Client: Which surface of the target does this nanobody cover?

Consultant: The target is an AlpA family phage regulatory protein from Pasteurellaceae, and the modelled site spans strands, neighbouring loops and a little helix. All structures and outcomes here are computed, not measured.

Client: Here is the target: MTLSHIPPHKAPTAEAVWGTTQDTMTMIGIKRTKLNSLMKDDPTFPKPIRLSQNHIRWNLSEIREWIAAQEAKRG

And the starting nanobody: QLQLVESGGGLVQAGGSMRLSCAASGSVTNYLSGWHRQAPGKQRELVAAIDSGGTEYDDSVKGRFTISRDNTKNTVYLQMNSLKVEDTAVYYCARYVTYYGYADEYWGQGTQVTVSS

Numbering runs sequentially along each chain. What does the nanobody swap Tyr31Arg/Ser52Met do?

Consultant: Predicted affinity stays about level. Neither the start nor this CDR1 and CDR2 variant docks convincingly, so there are no contacts to compare, and the start is retained.

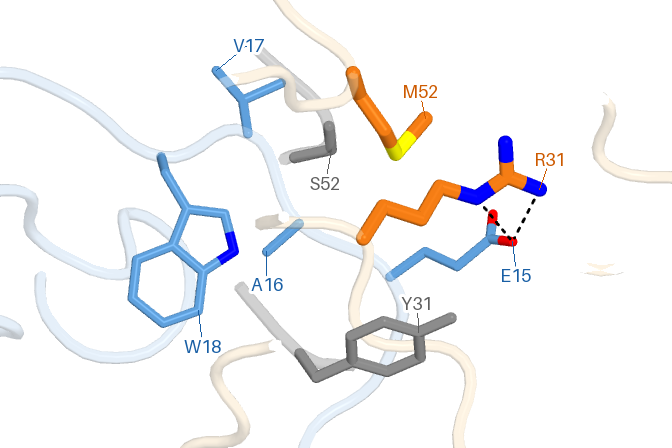
Tyr31Arg/Ser52Met near target Glu15 to Trp18, with old side chains gray, new ones orange and target residues blue. The close-ups each come from a single predicted structure, whose polar contacts are dashed; the description keeps to bonds found in a majority of the models.

Client: What about Leu32Ile/Val97Thr?

Consultant: Predicted affinity increases, and both swaps are kept. A credible pose appears, with CDR1's Ile32 against target Trp18, Leu51 and Arg57, while CDR3's Thr97 grazes target Trp18 and Ile49. Isoleucine's branching may suit this largely hydrophobic patch, but either swap could be responsible.

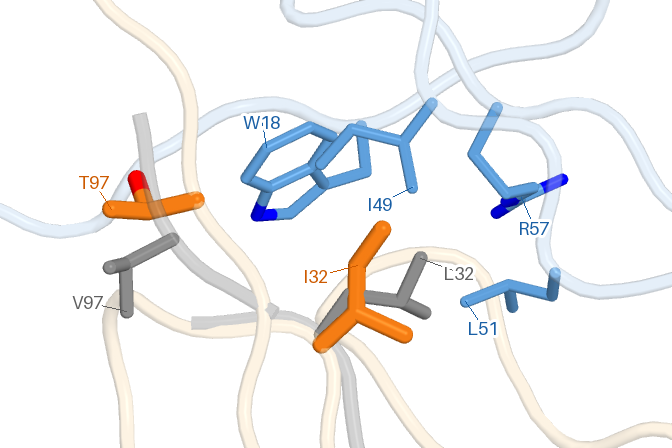
Leu32Ile/Val97Thr with target Trp18, Ile49, Leu51 and Arg57.

Client: And Asp104Tyr, in CDR3?

Consultant: The modelled interaction gets stronger, so Tyr104 stays. The aspartate has no steady partner, whereas the ring rests on target Leu3 and Pro8, plausibly burying nonpolar surface. The pose also shifts: Ile32 reaches target Ile49, framework Leu46 meets target Leu51, and Arg69 pairs with target Glu15, though Ser52 loses a hydrogen bond.

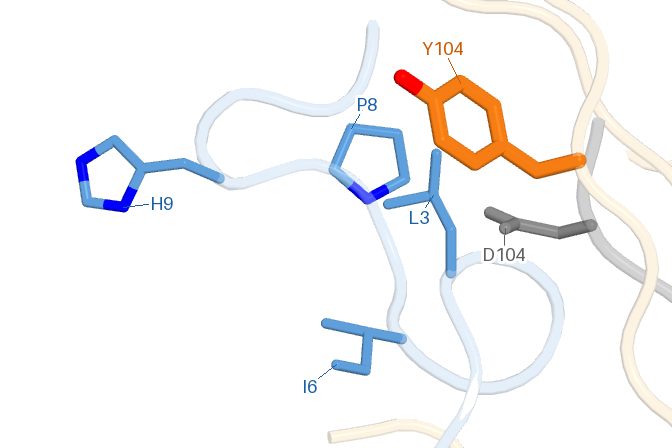
Asp104Tyr with target Leu3, Ile6, Pro8 and His9.

Client: How does Ser33Gly/Tyr99Glu/Tyr104Asp compare?

Consultant: Predicted affinity decreases against the best design so far. Reverting position 104 removes its packing, and Glu99 trades tyrosine's contact with target Pro8 for a brush with the like-charged target Glu62. Either could hurt. Position 33 has no steady contact either way, and the pose moves, breaking Asp51's salt bridge to target Arg57.

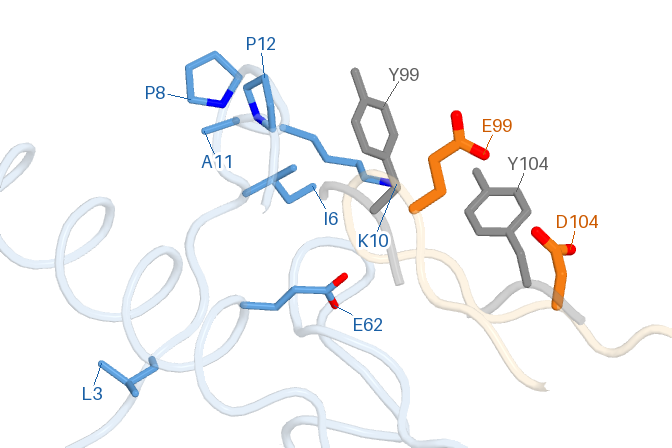
Tyr99Glu/Tyr104Asp with target Leu3, Pro8 and Glu62.

Client: What happens with Asn30Val/Gly101Tyr/Tyr106Arg?

Consultant: The modelled interaction weakens. CDR1's Asn30 hydrogen-bonds to the target backbone at Pro12, Ala14, Glu15 and Ala16, which valine's side chain cannot do. In CDR3, Tyr101 exchanges glycine's backbone bonds with target Lys47 and Glu62 for contact with target Thr44, and Arg106 lets go of target Pro7. The round cannot separate these losses.

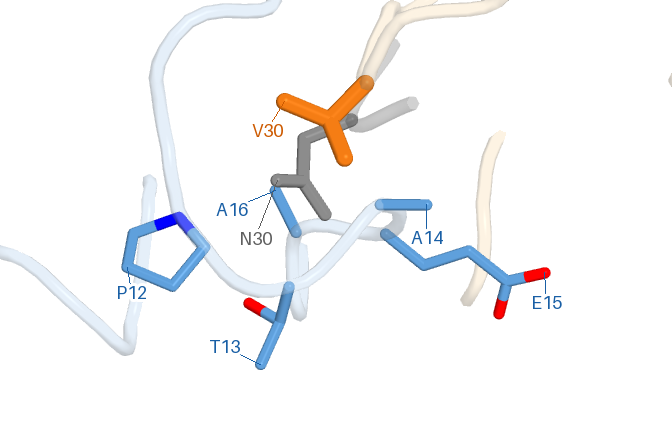
Asn30Val beside target Pro12 to Ala16.

Client: And Ala49Leu/Glu105Arg?

Consultant: Predicted affinity drops. CDR2's Leu49 lies more fully against target Leu51 and His55 than alanine does, but Arg105 brings positive charge near target Arg50. Ile32 also loses target Ile49, and Tyr100 its backbone bond to target Glu62, perhaps outweighing the added packing.

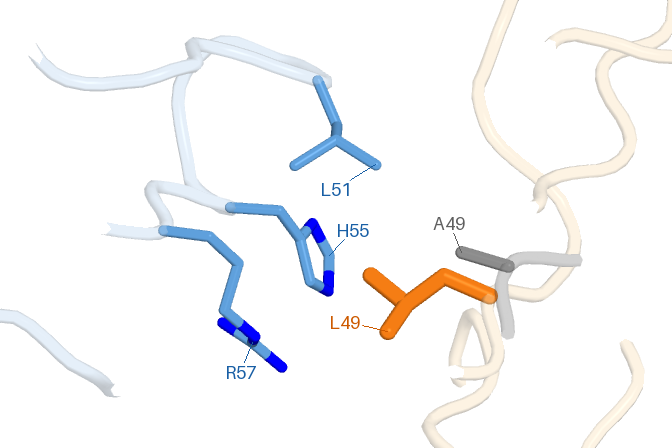
Ala49Leu with target Leu51, His55 and Arg57.

Client: What does Ile32Val/Asp51Phe/Tyr96Ile give?

Consultant: A far weaker modelled interaction, with no reliable pose. Ile32 and CDR3's Tyr96 both cover target Ile49 and Leu51, while CDR2's Asp51 pairs with target Arg57. Shrinking two packing residues while removing that charge probably undermines the centre of the interface.

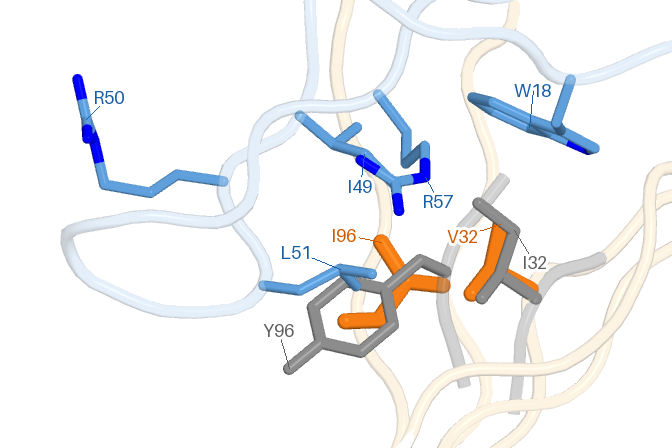
Ile32Val/Tyr96Ile with target Trp18, Ile49, Leu51 and Arg57.

Client: How about Thr97Phe/Tyr106Thr?

Consultant: Predicted affinity is essentially unchanged, so neither is adopted. Phenylalanine only skims target Trp18 and Ile49, as threonine does, and Thr106 gives up target Pro7. Both positions seem tolerant, unless their effects cancel.

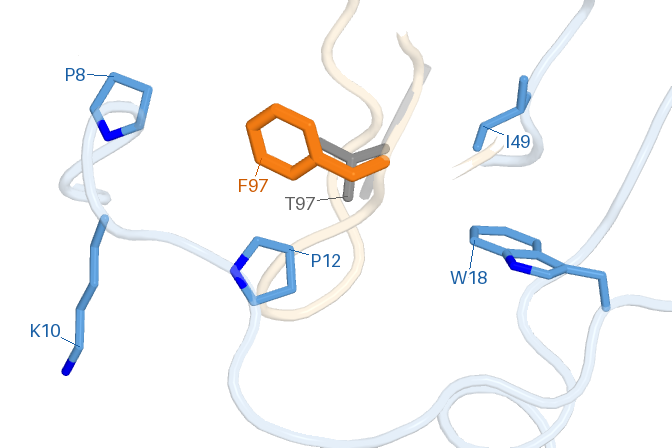
Thr97Phe with target Pro12, Trp18 and Ile49.

Client: And Thr97Ala/Tyr99Glu?

Consultant: This pair weakens the modelled interaction. Ala97 remains peripheral, while Glu99 again leaves target Pro8 and approaches target Glu62, which loses its bonds to the binder backbone at Tyr100 and Gly101. Charge repulsion is plausible, though Glu99 is not tested alone.

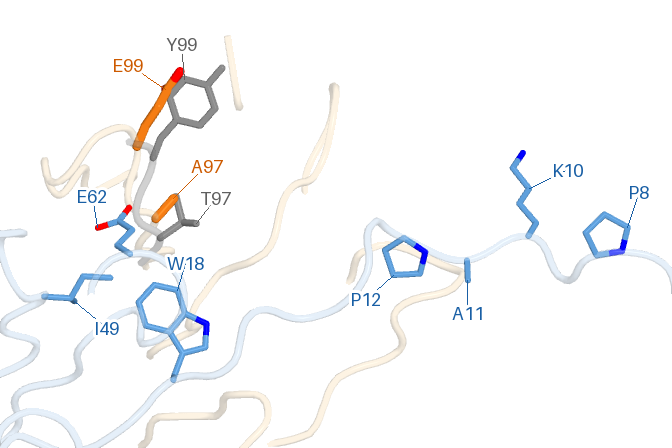
Thr97Ala/Tyr99Glu with target Pro8, Ile49 and Glu62.

Client: What comes of Thr98Tyr/Gly101Glu?

Consultant: Predicted affinity falls sharply, and the docking becomes uncertain. CDR3's Thr98 normally nestles against target Trp18 and Ile49 while hydrogen-bonding to target Asn59 and Glu62. Tyrosine may not fit there, and Glu101 adds an acid where glycine's backbone binds that same target glutamate.

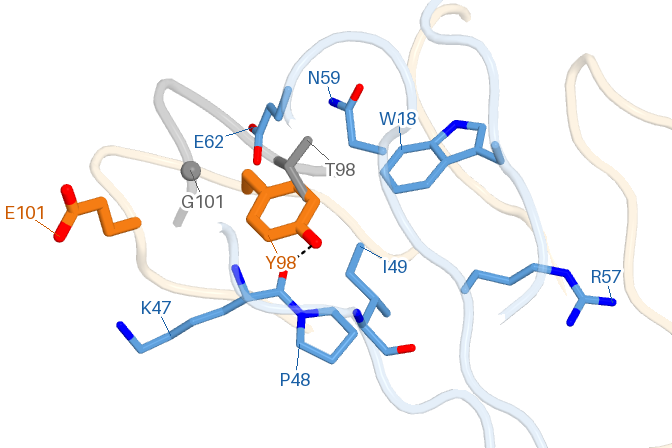
Thr98Tyr/Gly101Glu with target Trp18, Lys47, Asn59 and Glu62.

Client: And Asn30His/Gly101Tyr?

Consultant: The modelled interaction gets weaker. Histidine touches target Pro12 and Ala16 but retains only the backbone bond to the latter, suggesting that asparagine's amide fits this loop better. Tyr101 again forfeits glycine's backbone bonds, so either swap may be the cause.

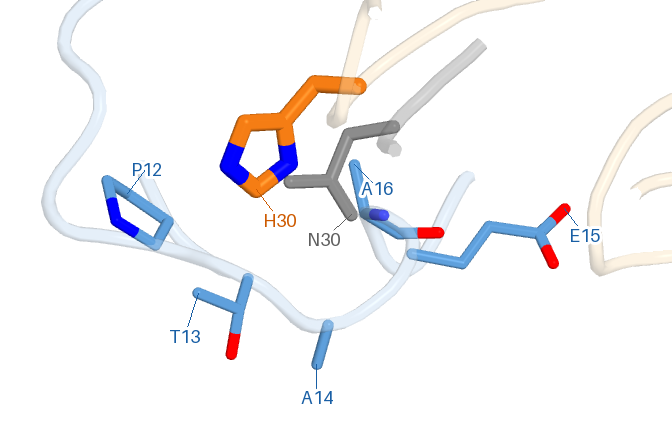
Asn30His beside target Pro12 to Ala16.

Client: What about Tyr96Met/Tyr104Val?

Consultant: There is a large decrease in predicted affinity, and no trustworthy pose. One ring is taken from target Ile49 and Leu51, the other from target Leu3 and Pro8. Both replacements are hydrophobic, so size or shape probably matters at one site or both.

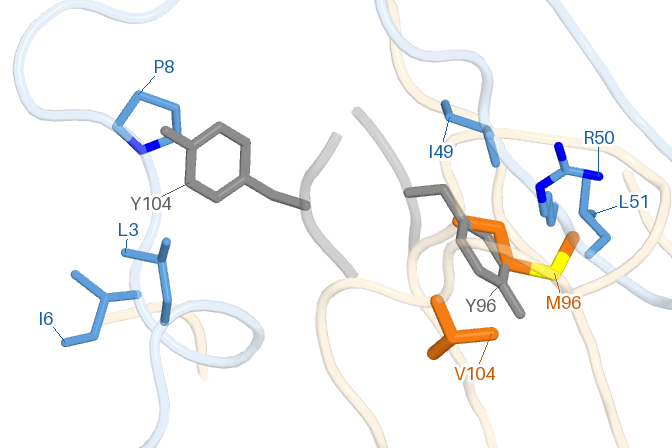
Tyr96Met/Tyr104Val laid onto the earlier pose, with target Leu3, Pro8, Ile49 and Leu51.

Client: And Thr98Tyr alone?

Consultant: The modelled interaction becomes far weaker. This swap suffices to unsettle the pose, even with Gly101 intact. A bulky ring presumably cannot place its hydroxyl where threonine's reaches target Asn59 and Glu62.

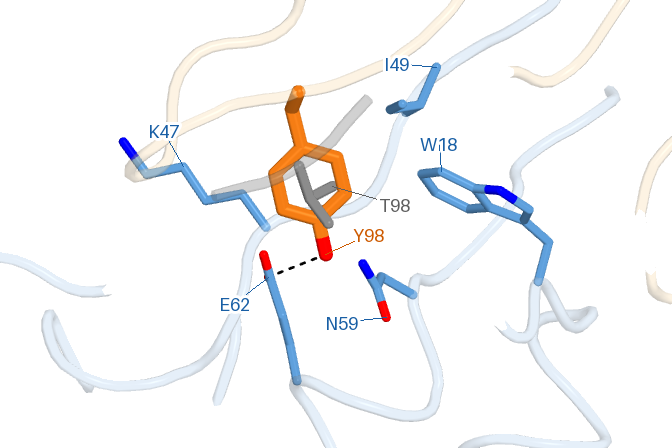
Thr98Tyr with target Trp18, Ile49, Asn59 and Glu62.

Client: How does Ile32Trp/Gly101Met fare?

Consultant: Predicted affinity decreases greatly, leaving no dependable placement. Tryptophan may overfill isoleucine's space among target Trp18, Ile49, Leu51 and Arg57, and methionine may disturb the close backbone approach that glycine allows.

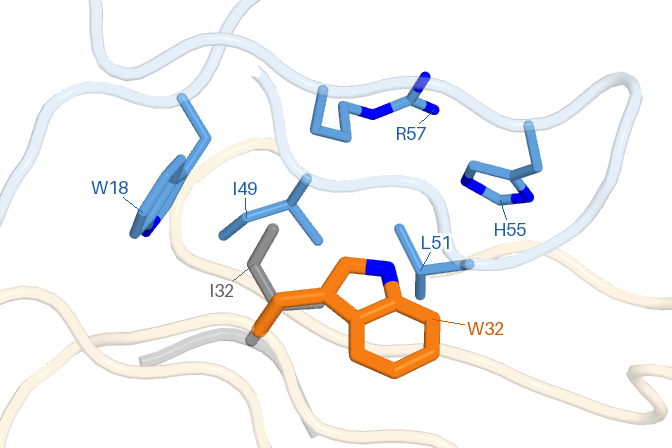
Ile32Trp laid onto the earlier pose, with target Trp18, Ile49, Leu51 and Arg57.

Client: What does Glu105Leu do?

Consultant: It makes the modelled interaction much weaker, although neither side chain steadily touches the target. Ile32 loses target Ile49 and Tyr100 its bond to target Glu62, while Tyr102 and Ala103 in the binder gain packing. These contacts don't explain so large an effect.

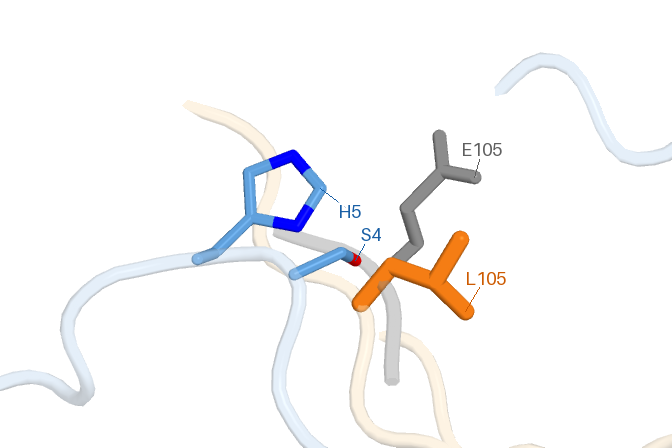
Glu105Leu with target Ser4 and His5.

Client: And Ser52Ala/Glu56Trp, in CDR2?

Consultant: Predicted affinity rises, making this the best design so far. Ala52 gives up serine's bond to the backbone of target Ala16, and Trp56 keeps glutamate's contact with target His55. Salt bridges from binder positions 51 and 56 to target Arg57 disappear, as does Tyr99's contact with target Pro8. A broad ring against histidine might compensate, but the contacts don't establish why the pair helps.

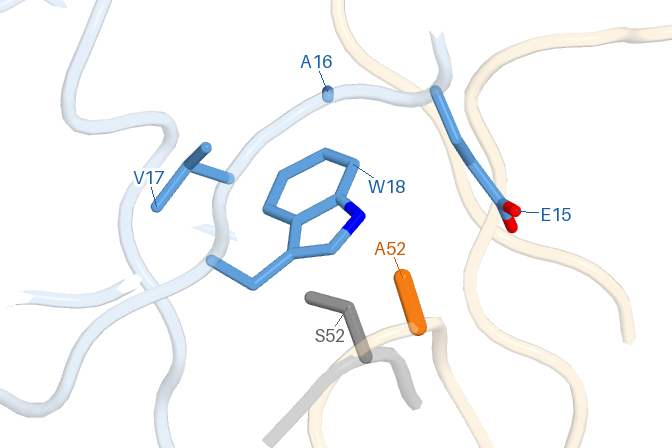
Ser52Ala beside target Glu15 to Trp18.

Client: What about Thr98Asn on that design?

Consultant: The modelled interaction weakens greatly. Asparagine still meets target Trp18 and Ile49 and bonds to the backbone of target Lys47, but it touches target Asn59 and Glu62 without hydrogen-bonding. As with tyrosine, losing threonine's particular geometry seems costly.

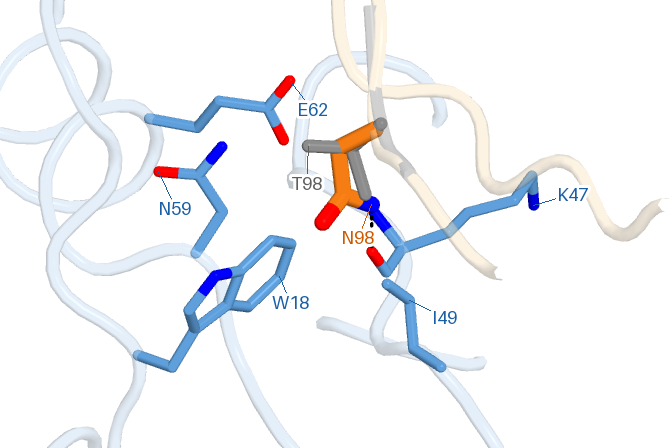
Thr98Asn, the old binder laid onto the new pose, with target Lys47, Asn59 and Glu62.

Client: And Ser27Leu/Tyr31Ile/Tyr102Thr?

Consultant: Predicted affinity increases, and all three carry forward. CDR1's Leu27 settles against target His9 and Ala11, where serine has no lasting contact. Ile31 grazes target Trp18 just as tyrosine does, and Thr102 drops a faint contact with target Lys47. The added nonpolar packing is a plausible cause, but this round doesn't isolate it.

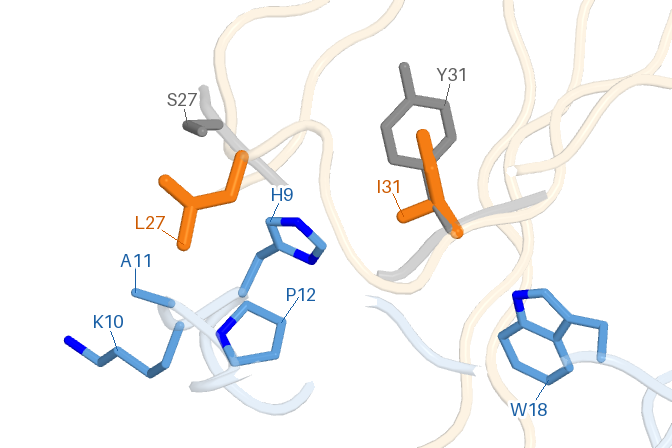
Ser27Leu/Tyr31Ile, the old binder laid onto the new pose, with target His9, Ala11 and Trp18.

Client: Which design is best overall?

Consultant: That one, with a confidently modelled interface and far higher predicted affinity than the start. It carries Ser27Leu/Tyr31Ile/Leu32Ile/Ser52Ala/Glu56Trp/Val97Thr/Tyr102Thr/Asp104Tyr.

Its sequence is: QLQLVESGGGLVQAGGSMRLSCAASGLVTNIISGWHRQAPGKQRELVAAIDAGGTWYDDSVKGRFTISRDNTKNTVYLQMNSLKVEDTAVYYCARYTTYYGTAYEYWGQGTQVTVSS

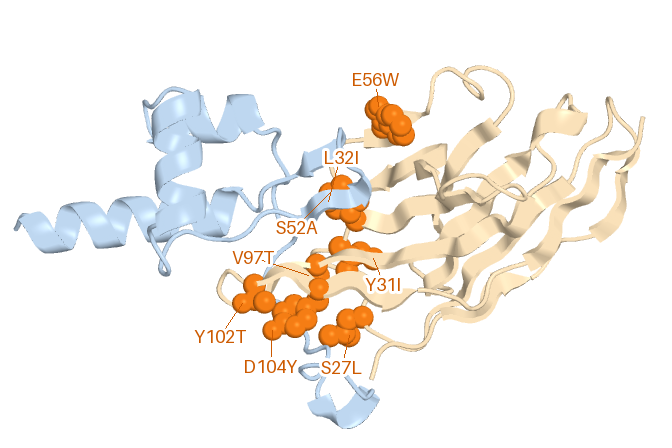
The final complex, with the target pale blue, the binder pale orange and side chains that differ from the start as orange spheres.

Client: So what does this target want from a binder?

Consultant: The predictions favor well-fitted hydrophobic cover for target Trp18, Ile49 and Leu51, supplied by a medium-sized Ile32 and an aromatic Tyr96. The clearest preference is small, hydroxyl-bearing Thr98, which packs there while bonding to target Asn59 and Glu62. They also favor Asn30's amide and a bare Gly101 for hydrogen bonds to the target backbone, though that evidence comes from combined swaps.

Around the edge, Leu27 and Trp56 accompany predicted gains, and Tyr104 helps when introduced, although it isn't among the final design's main contacts. The predictions discourage tyrosine or asparagine at 98, resizing Ile32, larger residues at 101, and acids near target Glu62. They also favor keeping the binder's Glu105: a residue without steady target contact is not necessarily free to change.